Target: TFIIB-type zinc ribbon-containing protein
Target sequence: MGEAYLEVVLLRCPKCKNYIVEPSWLADLEQDIQCARCGKFFNSTRHQVSRRLLKFIVERERIEKVEFA
Starting binder sequence: QSRVDILFSRMEQMIEKLKNEGSEESKKKYDLATQVYDSLKKNRDQYSEEDLIIILLALIRIFSHYGGSSYIFRFLLQ

The two are predicted to dock like this:
Amino acid sequence: MGEAYLEVVLLRCPKCKNYIVEPSWLADLEQDIQCARCGKFFNSTRHQVSRRLLKFIVERERIEKVEFA
Amino acid sequence: QSRVDILFSRMEQMIEKLKNEGSEESKKKYDLATQVYDSLKKNRDQYSEEDLIIILLALIRIFSHYGGSSYIFRFLLQ
Repeated sequence: MGEAYLEVVLLRCPKCKNYIVEPSWLADLEQDIQCARCGKFFNSTRHQVSRRLLKFIVERERIEKVEFA
Repeated sequence: QSRVDILFSRMEQMIEKLKNEGSEESKKKYDLATQVYDSLKKNRDQYSEEDLIIILLALIRIFSHYGGSSYIFRFLLQ
């Protein structure tokens, strides 16, 4: 049984307030992200709301469960 | 229709898209995405609505084919 982790950042579109989730390594590269709902481009480092760590429970190369760590 | 139901539906649509793309990477993503989707749907009552929204948004982002950012699945695939 193994574990895999992915840190994700929750972003909020400054125009329409839609939530967007990005892996932290992408969000922290100071890139422009396009809101899928309204099309607004915004800087990924300025509109981060929270940071969560996803944990994947892995058995024999299969994902058994996903949860927050 | 709840926000969570909308996101489950979006994940279903993304999974179907992966199924139809035919690449080796898409087939592996399809298999992994289906496993996670089934687990989440089966155990839905074990999560808060907020946690489900964040998890579903993350999975849709991770499994979509924009920009080639499939890092978590490198270790799952190899």

Every structure here is a computer model, and every verdict on binding is read from those models and how favorable their interfaces look; nothing was measured at the bench.

## Design 1: Ser69→Glu

The starting design is the first incumbent. Ser69 is on the binder's helix 4 and has no lasting contact with the target. The substitution swaps a small polar side chain for a longer, negatively charged one.

Predicted consequence of Ser69→Glu: preserved binding. The incumbent stays.

Glu69 finds no steady partner on the target either. Binder Ala58 now packs on target Val21, a small shift elsewhere. A side chain that faces away from the target probably has little to offer or to spoil.

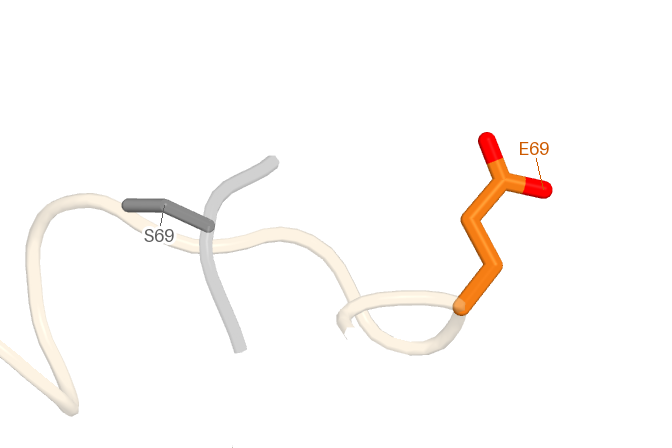
Ser69→Glu, with the old side chain in gray and the new one in orange, the old binder laid onto the new pose; no target residue is close enough to be drawn. Throughout, dashed lines are the polar contacts of just the one model drawn; the text goes by what most predictions agree on, which may be fewer bonds.

## Design 2: Ala58→Trp

Ala58 is on helix 3, facing the target's strands, where it lightly touches Val8, Val21 and Leu54. Trp puts the largest natural side chain in place of a methyl group.

Modelled outcome: Ala58→Trp in the binder — greatly weakens binding to the target. The incumbent stays.

The model no longer settles on a trustworthy placement, so the new contacts can't be read. The likely problem is size: the space beside Ala58 seems too tight for an indole ring.

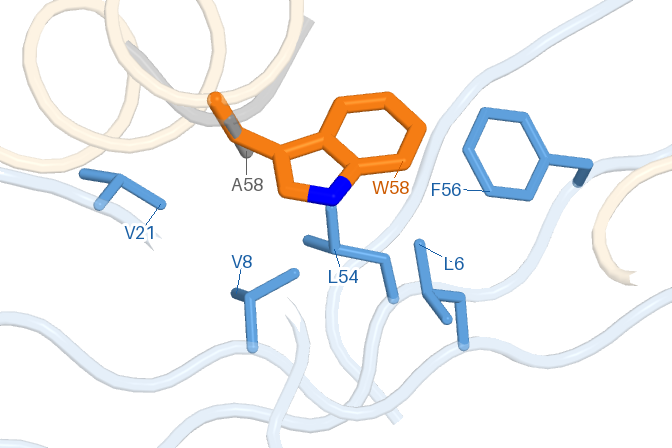
Ala58→Trp, shown with target residues Leu6, Val8, Val21, Leu54 and Phe56.

## Design 3: Gln35→Asn

Gln35 is on helix 2. It packs on target Arg62, and its side chain hydrogen-bonds to the backbone of target Ile63. Asn keeps the amide but is one methylene shorter.

With Gln35→Asn in place, predicted binding rises. This design becomes the incumbent, so Asn35 is carried forward.

Asn35 still packs on Arg62 and now hydrogen-bonds to Arg62 instead of the Ile63 backbone. Binder Ile72 also gains packing on target Leu26. A shorter amide may simply suit this spot better, keeping its polar role with less chain to place.

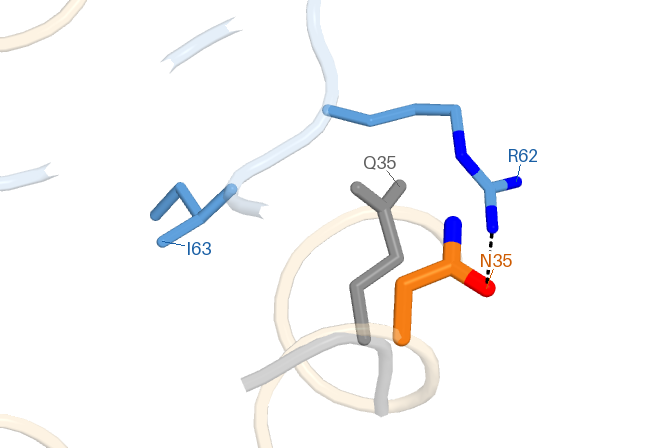
Gln35→Asn, shown with target residues Arg62 and Ile63.

## Design 4: Ile55→Lys

Ile55 is on helix 3 and packs on target Val66 and Phe68, both hydrophobic. Lys brings a long chain with a positive charge at its end.

As a result of Ile55→Lys, predicted affinity toward the target is lost. The incumbent stays.

Lys55 keeps its packing on Phe68 but not on Val66. Neighboring Ile54 gains contacts with target Leu10 and Arg52, while Ile72 loses Leu26. The probable cost is a charge placed against a greasy patch that offers it no partner.

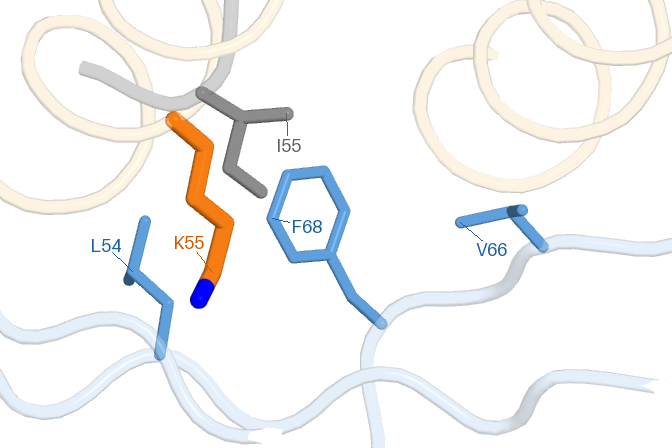
Ile55→Lys, shown with target residues Leu54, Val66 and Phe68.

## Design 5: Arg74→Gln

Arg74 is on helix 4 and has no steady contact with the target. Gln removes the positive charge but stays polar.

Expected consequence of Arg74→Gln: preserved binding. The incumbent stays.

Gln74 makes no steady contact either. With no target partner before or after, the charge at this position seems to matter little.

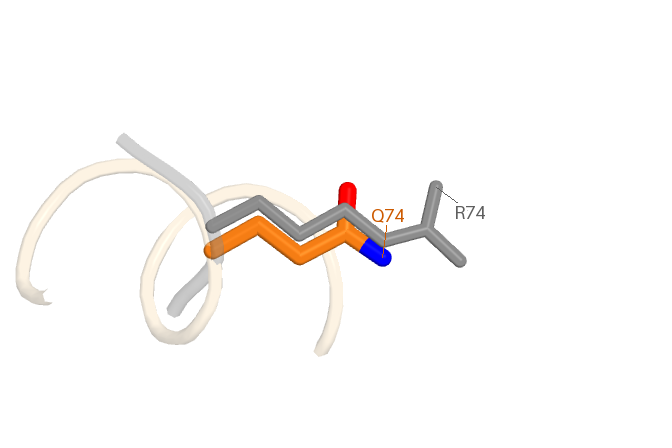
Arg74→Gln, with no target residue close enough to be drawn.

## Design 6: Ser39→Tyr

Ser39 is on helix 2, where its side chain hydrogen-bonds to the backbone of target Glu64. Tyr is far bulkier and aromatic.

Computed outcome: Ser39→Tyr in the binder — leaves binding to the target about as is. The incumbent stays.

Tyr39 packs across target Glu64, Lys65 and Val66, but the hydrogen bond is gone. Nearby, Asn35 now hydrogen-bonds to the Ile63 backbone, Tyr47 packs on Val66 and Leu59 on Phe56, while Ile62 lets go of Phe56. The added surface contact may roughly offset the lost hydrogen bond.

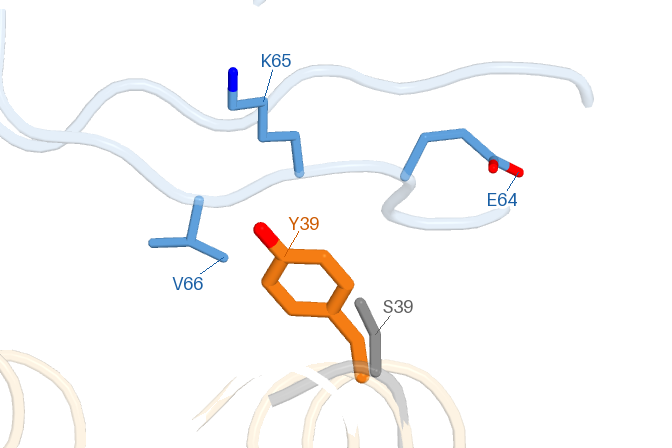
Ser39→Tyr, shown with target residues Glu64, Lys65 and Val66.

## Design 7: Tyr47→Phe

Tyr47 is in a loop of the binder, and its side chain hydrogen-bonds to the backbone of target Val66. Phe keeps the ring and drops the hydroxyl, which makes this a neat test of that bond.

With Tyr47→Phe in place, predicted binding stays level. The incumbent stays.

Phe47 cannot make the hydrogen bond and only grazes Val66. The prediction therefore seems to give this one bond little weight.

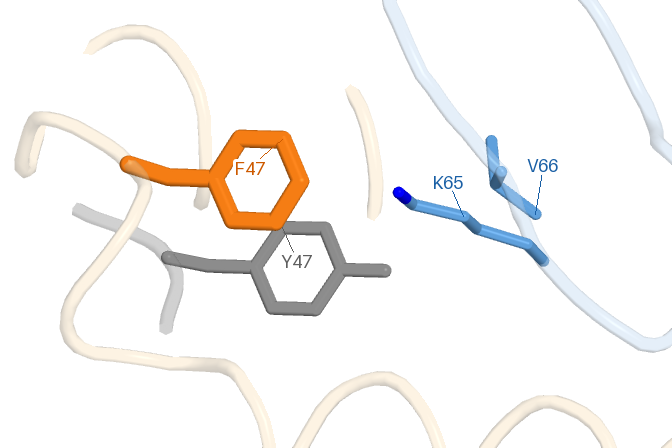
Tyr47→Phe, shown with target residues Lys65 and Val66.

## Design 8: Leu76→Tyr

Leu76 is on helix 4 and packs on target Ala4 and Phe56. Tyr is larger, aromatic and carries a hydroxyl.

As a result of Leu76→Tyr, modelled affinity toward the target is lost. The incumbent stays.

Tyr76 holds no steady contact with the target. Packing also disappears nearby: Ile62 leaves Phe56, and Ile72 leaves Pro23 and Leu26. A bulkier, partly polar side chain probably fits this hydrophobic site poorly.

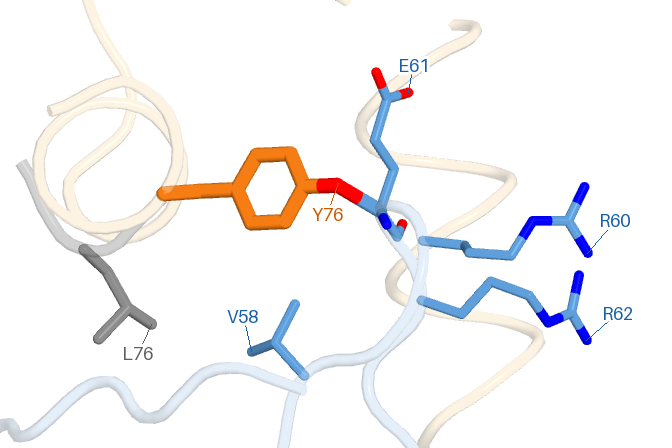
Leu76→Tyr, the old binder laid onto the new pose, shown with target residues Val58, Arg60, Glu61 and Arg62.

## Design 9: Asp31→Arg

Asp31 is on helix 2. It formed a salt bridge with target Arg62 in the starting design, but has no steady contact in the incumbent. Arg reverses its charge.

Predicted consequence of Asp31→Arg: strengthened binding. This design becomes the incumbent, carrying Asn35 and Arg31.

Arg31 forms a salt bridge with target Glu61. The likely reason is charge: a positive side chain near an acidic target residue gains a partner that Asp could not have.

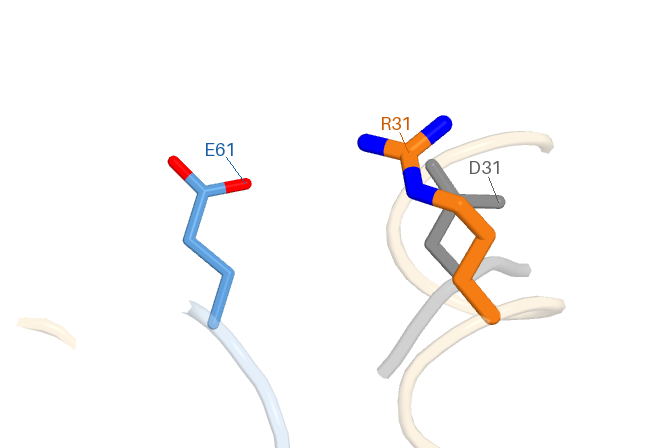
Asp31→Arg, shown with target residue Glu61.

## Design 10: Ala58→Gln

Back to Ala58 on helix 3, which lightly touches target Val21 and Leu54 in this incumbent. Gln is longer and polar, though much smaller than Trp.

Modelled outcome: Ala58→Gln in the binder — greatly weakens binding to the target. The incumbent stays.

Again the model gives no reliable placement, so there are no contacts to interpret. Gln and Trp differ in chemistry but share extra size, which points to crowding; Gln's polarity may add to it.

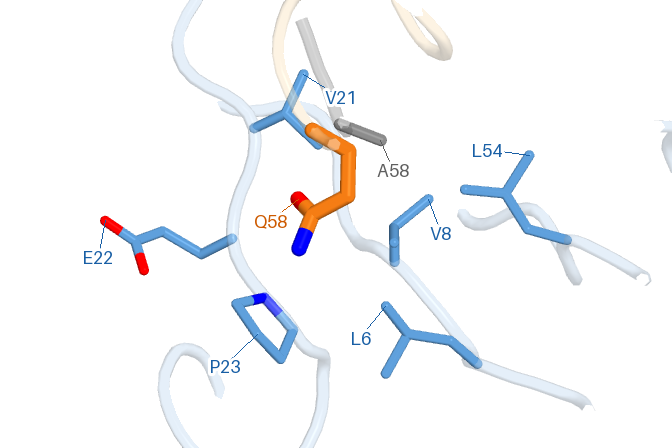
Ala58→Gln, shown with target residues Leu6, Val8, Val21, Glu22, Pro23 and Leu54.

## Design 11: Lys17→Arg

Lys17 is on helix 1, with no steady target contact. Arg keeps the positive charge on a different head group.

With Lys17→Arg in place, expected binding stays level. The incumbent stays.

Arg17 makes no steady contact either. A like-for-like charge swap away from the interface gives the target little to notice.

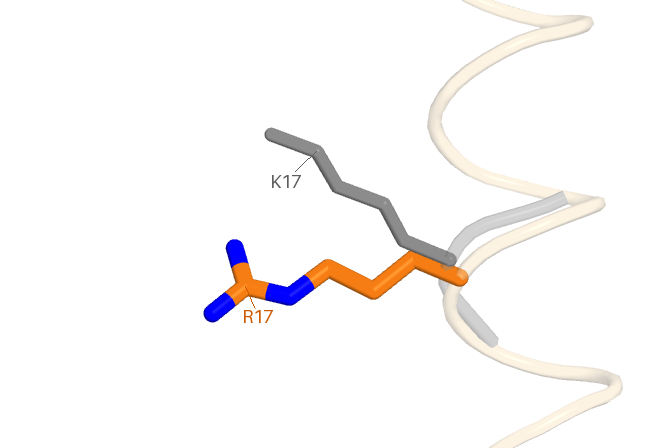
Lys17→Arg, with no target residue close enough to be drawn.

## Design 12: Asp51→Leu

Asp51 is on helix 3. It forms a salt bridge with target Arg52 and packs on target Phe68. Leu is of similar size but hydrophobic and uncharged.

As a result of Asp51→Leu, a large share of predicted affinity toward the target is lost. The incumbent stays.

Leu51 packs on Glu67 and Phe68. Binder Glu50 picks up a salt bridge with Arg52, yet that doesn't rescue the design, and Ile55 loses Phe68 while Ile72 loses Pro23. The probable cost is losing the negative charge at position 51 itself, facing Arg52.

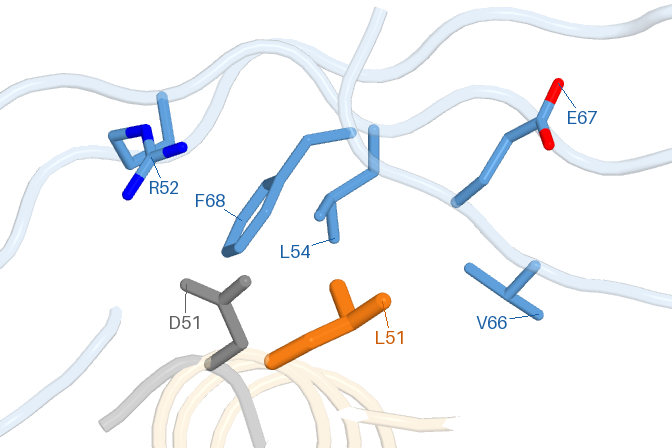
Asp51→Leu, shown with target residues Arg52, Leu54, Val66, Glu67 and Phe68.

## Design 13: Phe75→Ala

Phe75 is on helix 4 and packs on target Trp25, ring against ring. Ala cuts the side chain back to a methyl group.

Computed consequence of Phe75→Ala: strengthened binding. This design becomes the incumbent, carrying Asn35, Arg31 and Ala75.

Ala75 has no steady contact with the target, so the contacts don't explain the gain. Perhaps the large ring was a poor fit here, but that is only a guess.

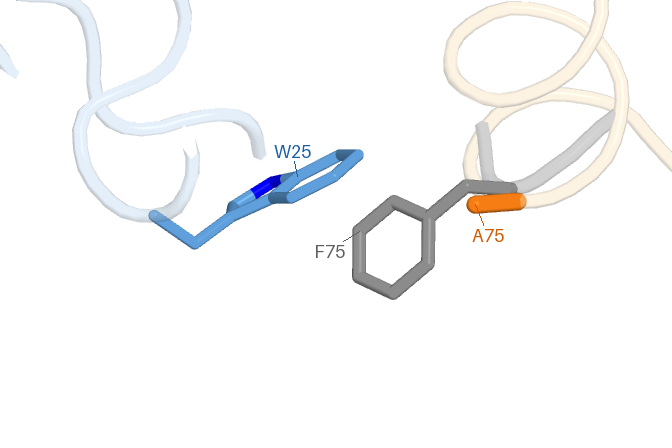
Phe75→Ala, shown with target residue Trp25.

## Design 14: Arg61→Lys

Arg61 is on helix 3, where it both packs on target Glu22 and forms a salt bridge with it. Lys keeps the charge but has a slimmer end group.

Predicted outcome: Arg61→Lys in the binder — weakens binding to the target. The incumbent stays.

Lys61 keeps the salt bridge but loses the packing on Glu22, and Leu76 loses its contact with Leu6. Charge alone seems not to be enough; Arg's broader head group probably covers Glu22 better.

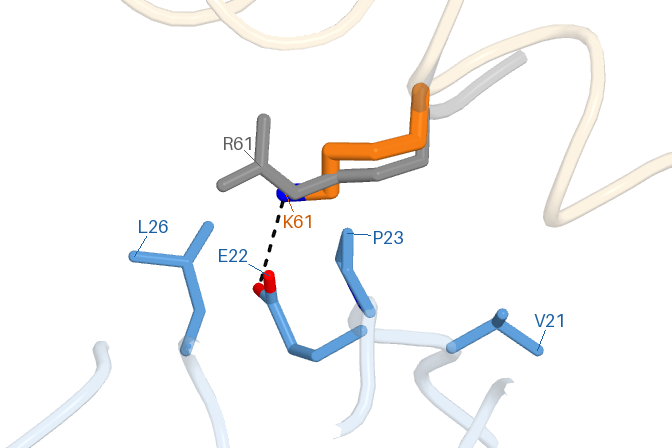
Arg61→Lys, shown with target residues Val21, Glu22, Pro23 and Leu26.

## Design 15: Arg3→Ile

Arg3 is on helix 1 and only brushes target Tyr19. Ile is shorter, hydrophobic and uncharged.

With Arg3→Ile in place, modelled binding stays level. The incumbent stays.

Ile3 has no steady target contact. The original touch was so slight that losing it probably costs little.

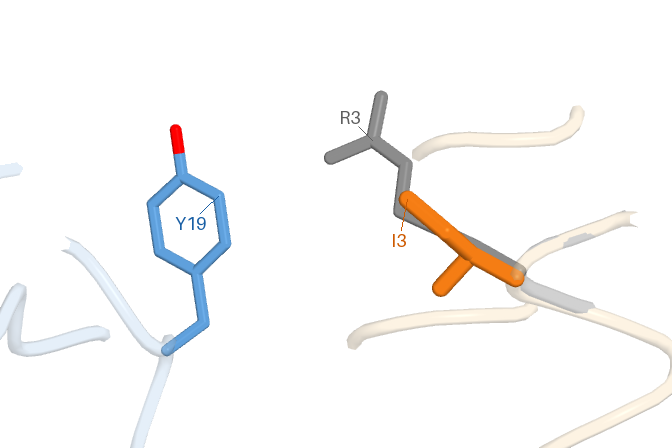
Arg3→Ile, shown with target residue Tyr19.

## Design 16: Ser39→Tyr, on the newer incumbent

This substitution was tried before, but the background now also contains Arg31 and Ala75. Ser39 still hydrogen-bonds to the backbone of target Glu64.

As a result of Ser39→Tyr, predicted affinity toward the target is lost this time. The incumbent stays.

Tyr39 again packs on Glu64, Lys65 and Val66. Asn35 gains packing on Ile63, and Tyr47 on Val66. Against that, Arg31 loses its salt bridge with Glu61, Leu32 loses Glu61 and Ile62 loses Phe56. The bulky ring may disturb helix 2 contacts that the earlier background did not have to lose.

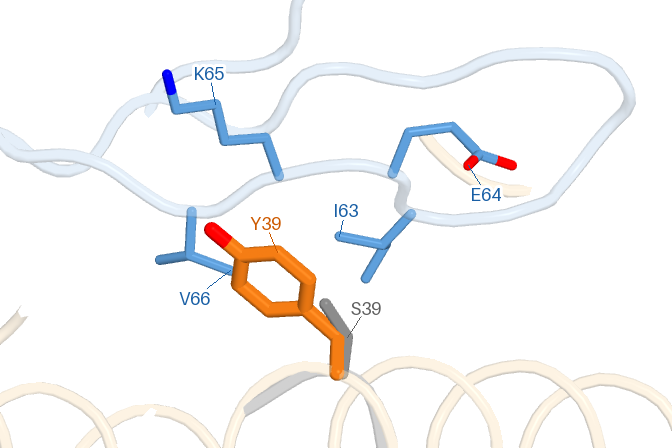
Ser39→Tyr on the newer incumbent, shown with target residues Ile63, Glu64, Lys65 and Val66.

## Design 17: Ala58→Gly

Ala58 lightly touches target Val8, Val21 and Leu54. Gly goes the other way from Trp and Gln, removing even the methyl group.

Expected consequence of Ala58→Gly: greatly weakened binding. The incumbent stays.

Gly58 only skims Val21. Asn35 gains Ile63, and Tyr66 gains Pro23 and Leu26, but Leu32 loses Glu61 and Arg62, and Leu57 loses Tyr19. Too little side chain seems as harmful as too much, and Gly also tends to loosen a helix.

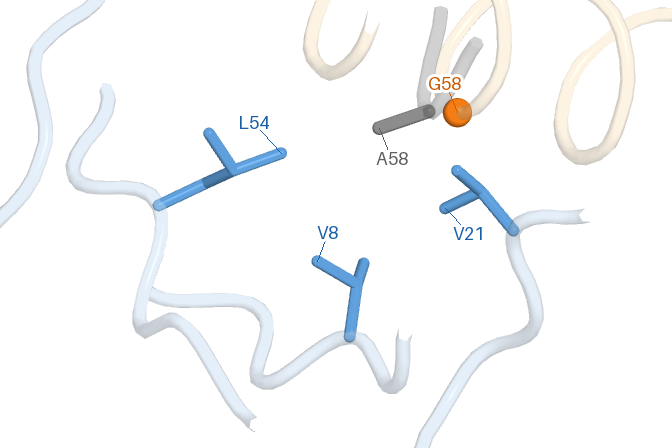
Ala58→Gly, shown with target residues Val8, Val21 and Leu54.

## Design 18: Ser39→Phe

Ser39 still holds its hydrogen bond to the Glu64 backbone. Phe resembles Tyr without the hydroxyl.

Computed outcome: Ser39→Phe in the binder — weakens binding to the target. The incumbent stays.

Phe39 packs on Glu64 and Lys65, and Asn35 gains Ile63, but the hydrogen bond is lost and Ile62 drops Phe56. A greasy ring over two charged residues is probably a poor trade for a small polar group.

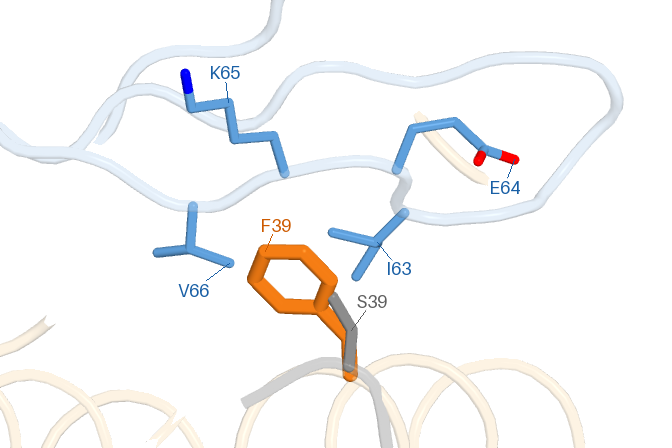
Ser39→Phe, shown with target residues Ile63, Glu64, Lys65 and Val66.

## Design 19: Leu57→Ile

Leu57 is on helix 3 and packs on target Tyr19 and Val21. Ile has the same atoms, branched closer to the backbone.

With Leu57→Ile in place, predicted binding falls a long way. The incumbent stays.

Ile57 keeps Val21 but loses Tyr19. Leu77 gains Glu61, while Ile62 loses Phe56 and Ile72 loses Pro23 and Leu26. Since hydrophobicity hardly changes, side-chain shape is the likely culprit.

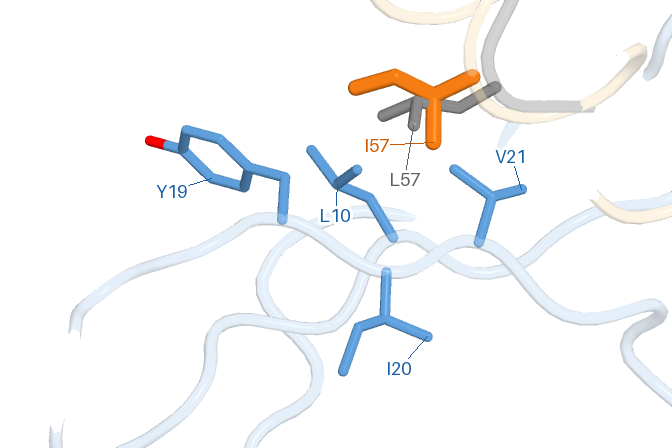
Leu57→Ile, shown with target residues Leu10, Tyr19, Ile20 and Val21.

## Where it ends up

The best design overall is the one from Phe75→Ala, which differs from the start by Gln35→Asn, Asp31→Arg and Phe75→Ala. It is predicted to bind far better than the starting design, with a confident modelled interface; whether it really binds is unknown.

Final binder sequence: QSRVDILFSRMEQMIEKLKNEGSEESKKKYRLATNVYDSLKKNRDQYSEEDLIIILLALIRIFSHYGGSSYIFRALLQ

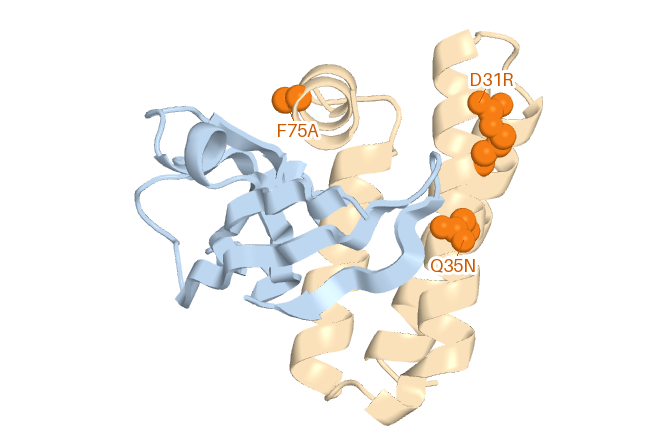
The whole final complex, with the target in pale blue, the binder in pale orange and the side chains that differ from the start as orange spheres.

## What this target wants from a binder

The predictions favor a hydrophobic center with charges matched around it. On helix 3, position 58 favors Ala: larger Trp and Gln and smaller Gly all do far worse. Position 57 favors Leu, whose shape reaches both Tyr19 and Val21, and position 55 favors a hydrophobic side chain such as Ile against Val66 and Phe68. On helix 4, position 76 favors Leu over Tyr beside Ala4, Leu6 and Phe56.

Around that center, charge and head group both count. Asp51 suits target Arg52, Arg61 suits Glu22 better than Lys does, and Arg31 suits Glu61. Position 35 favors the shorter amide, Asn. Position 39 favors a small hydrogen-bonding Ser: Tyr was neutral in one background and worse in another, and Phe was worse.

Some contacts look dispensable. The Tyr47 hydrogen bond can go without a predicted penalty, and trimming Phe75 to Ala helps for reasons the contacts don't show. Positions 3, 17, 69 and 74 tolerated the one change tried at each. What to avoid, on these predictions, is bulk or a missing methyl at 58, an unpaired charge in the hydrophobic patch, and trading Asp51 for grease.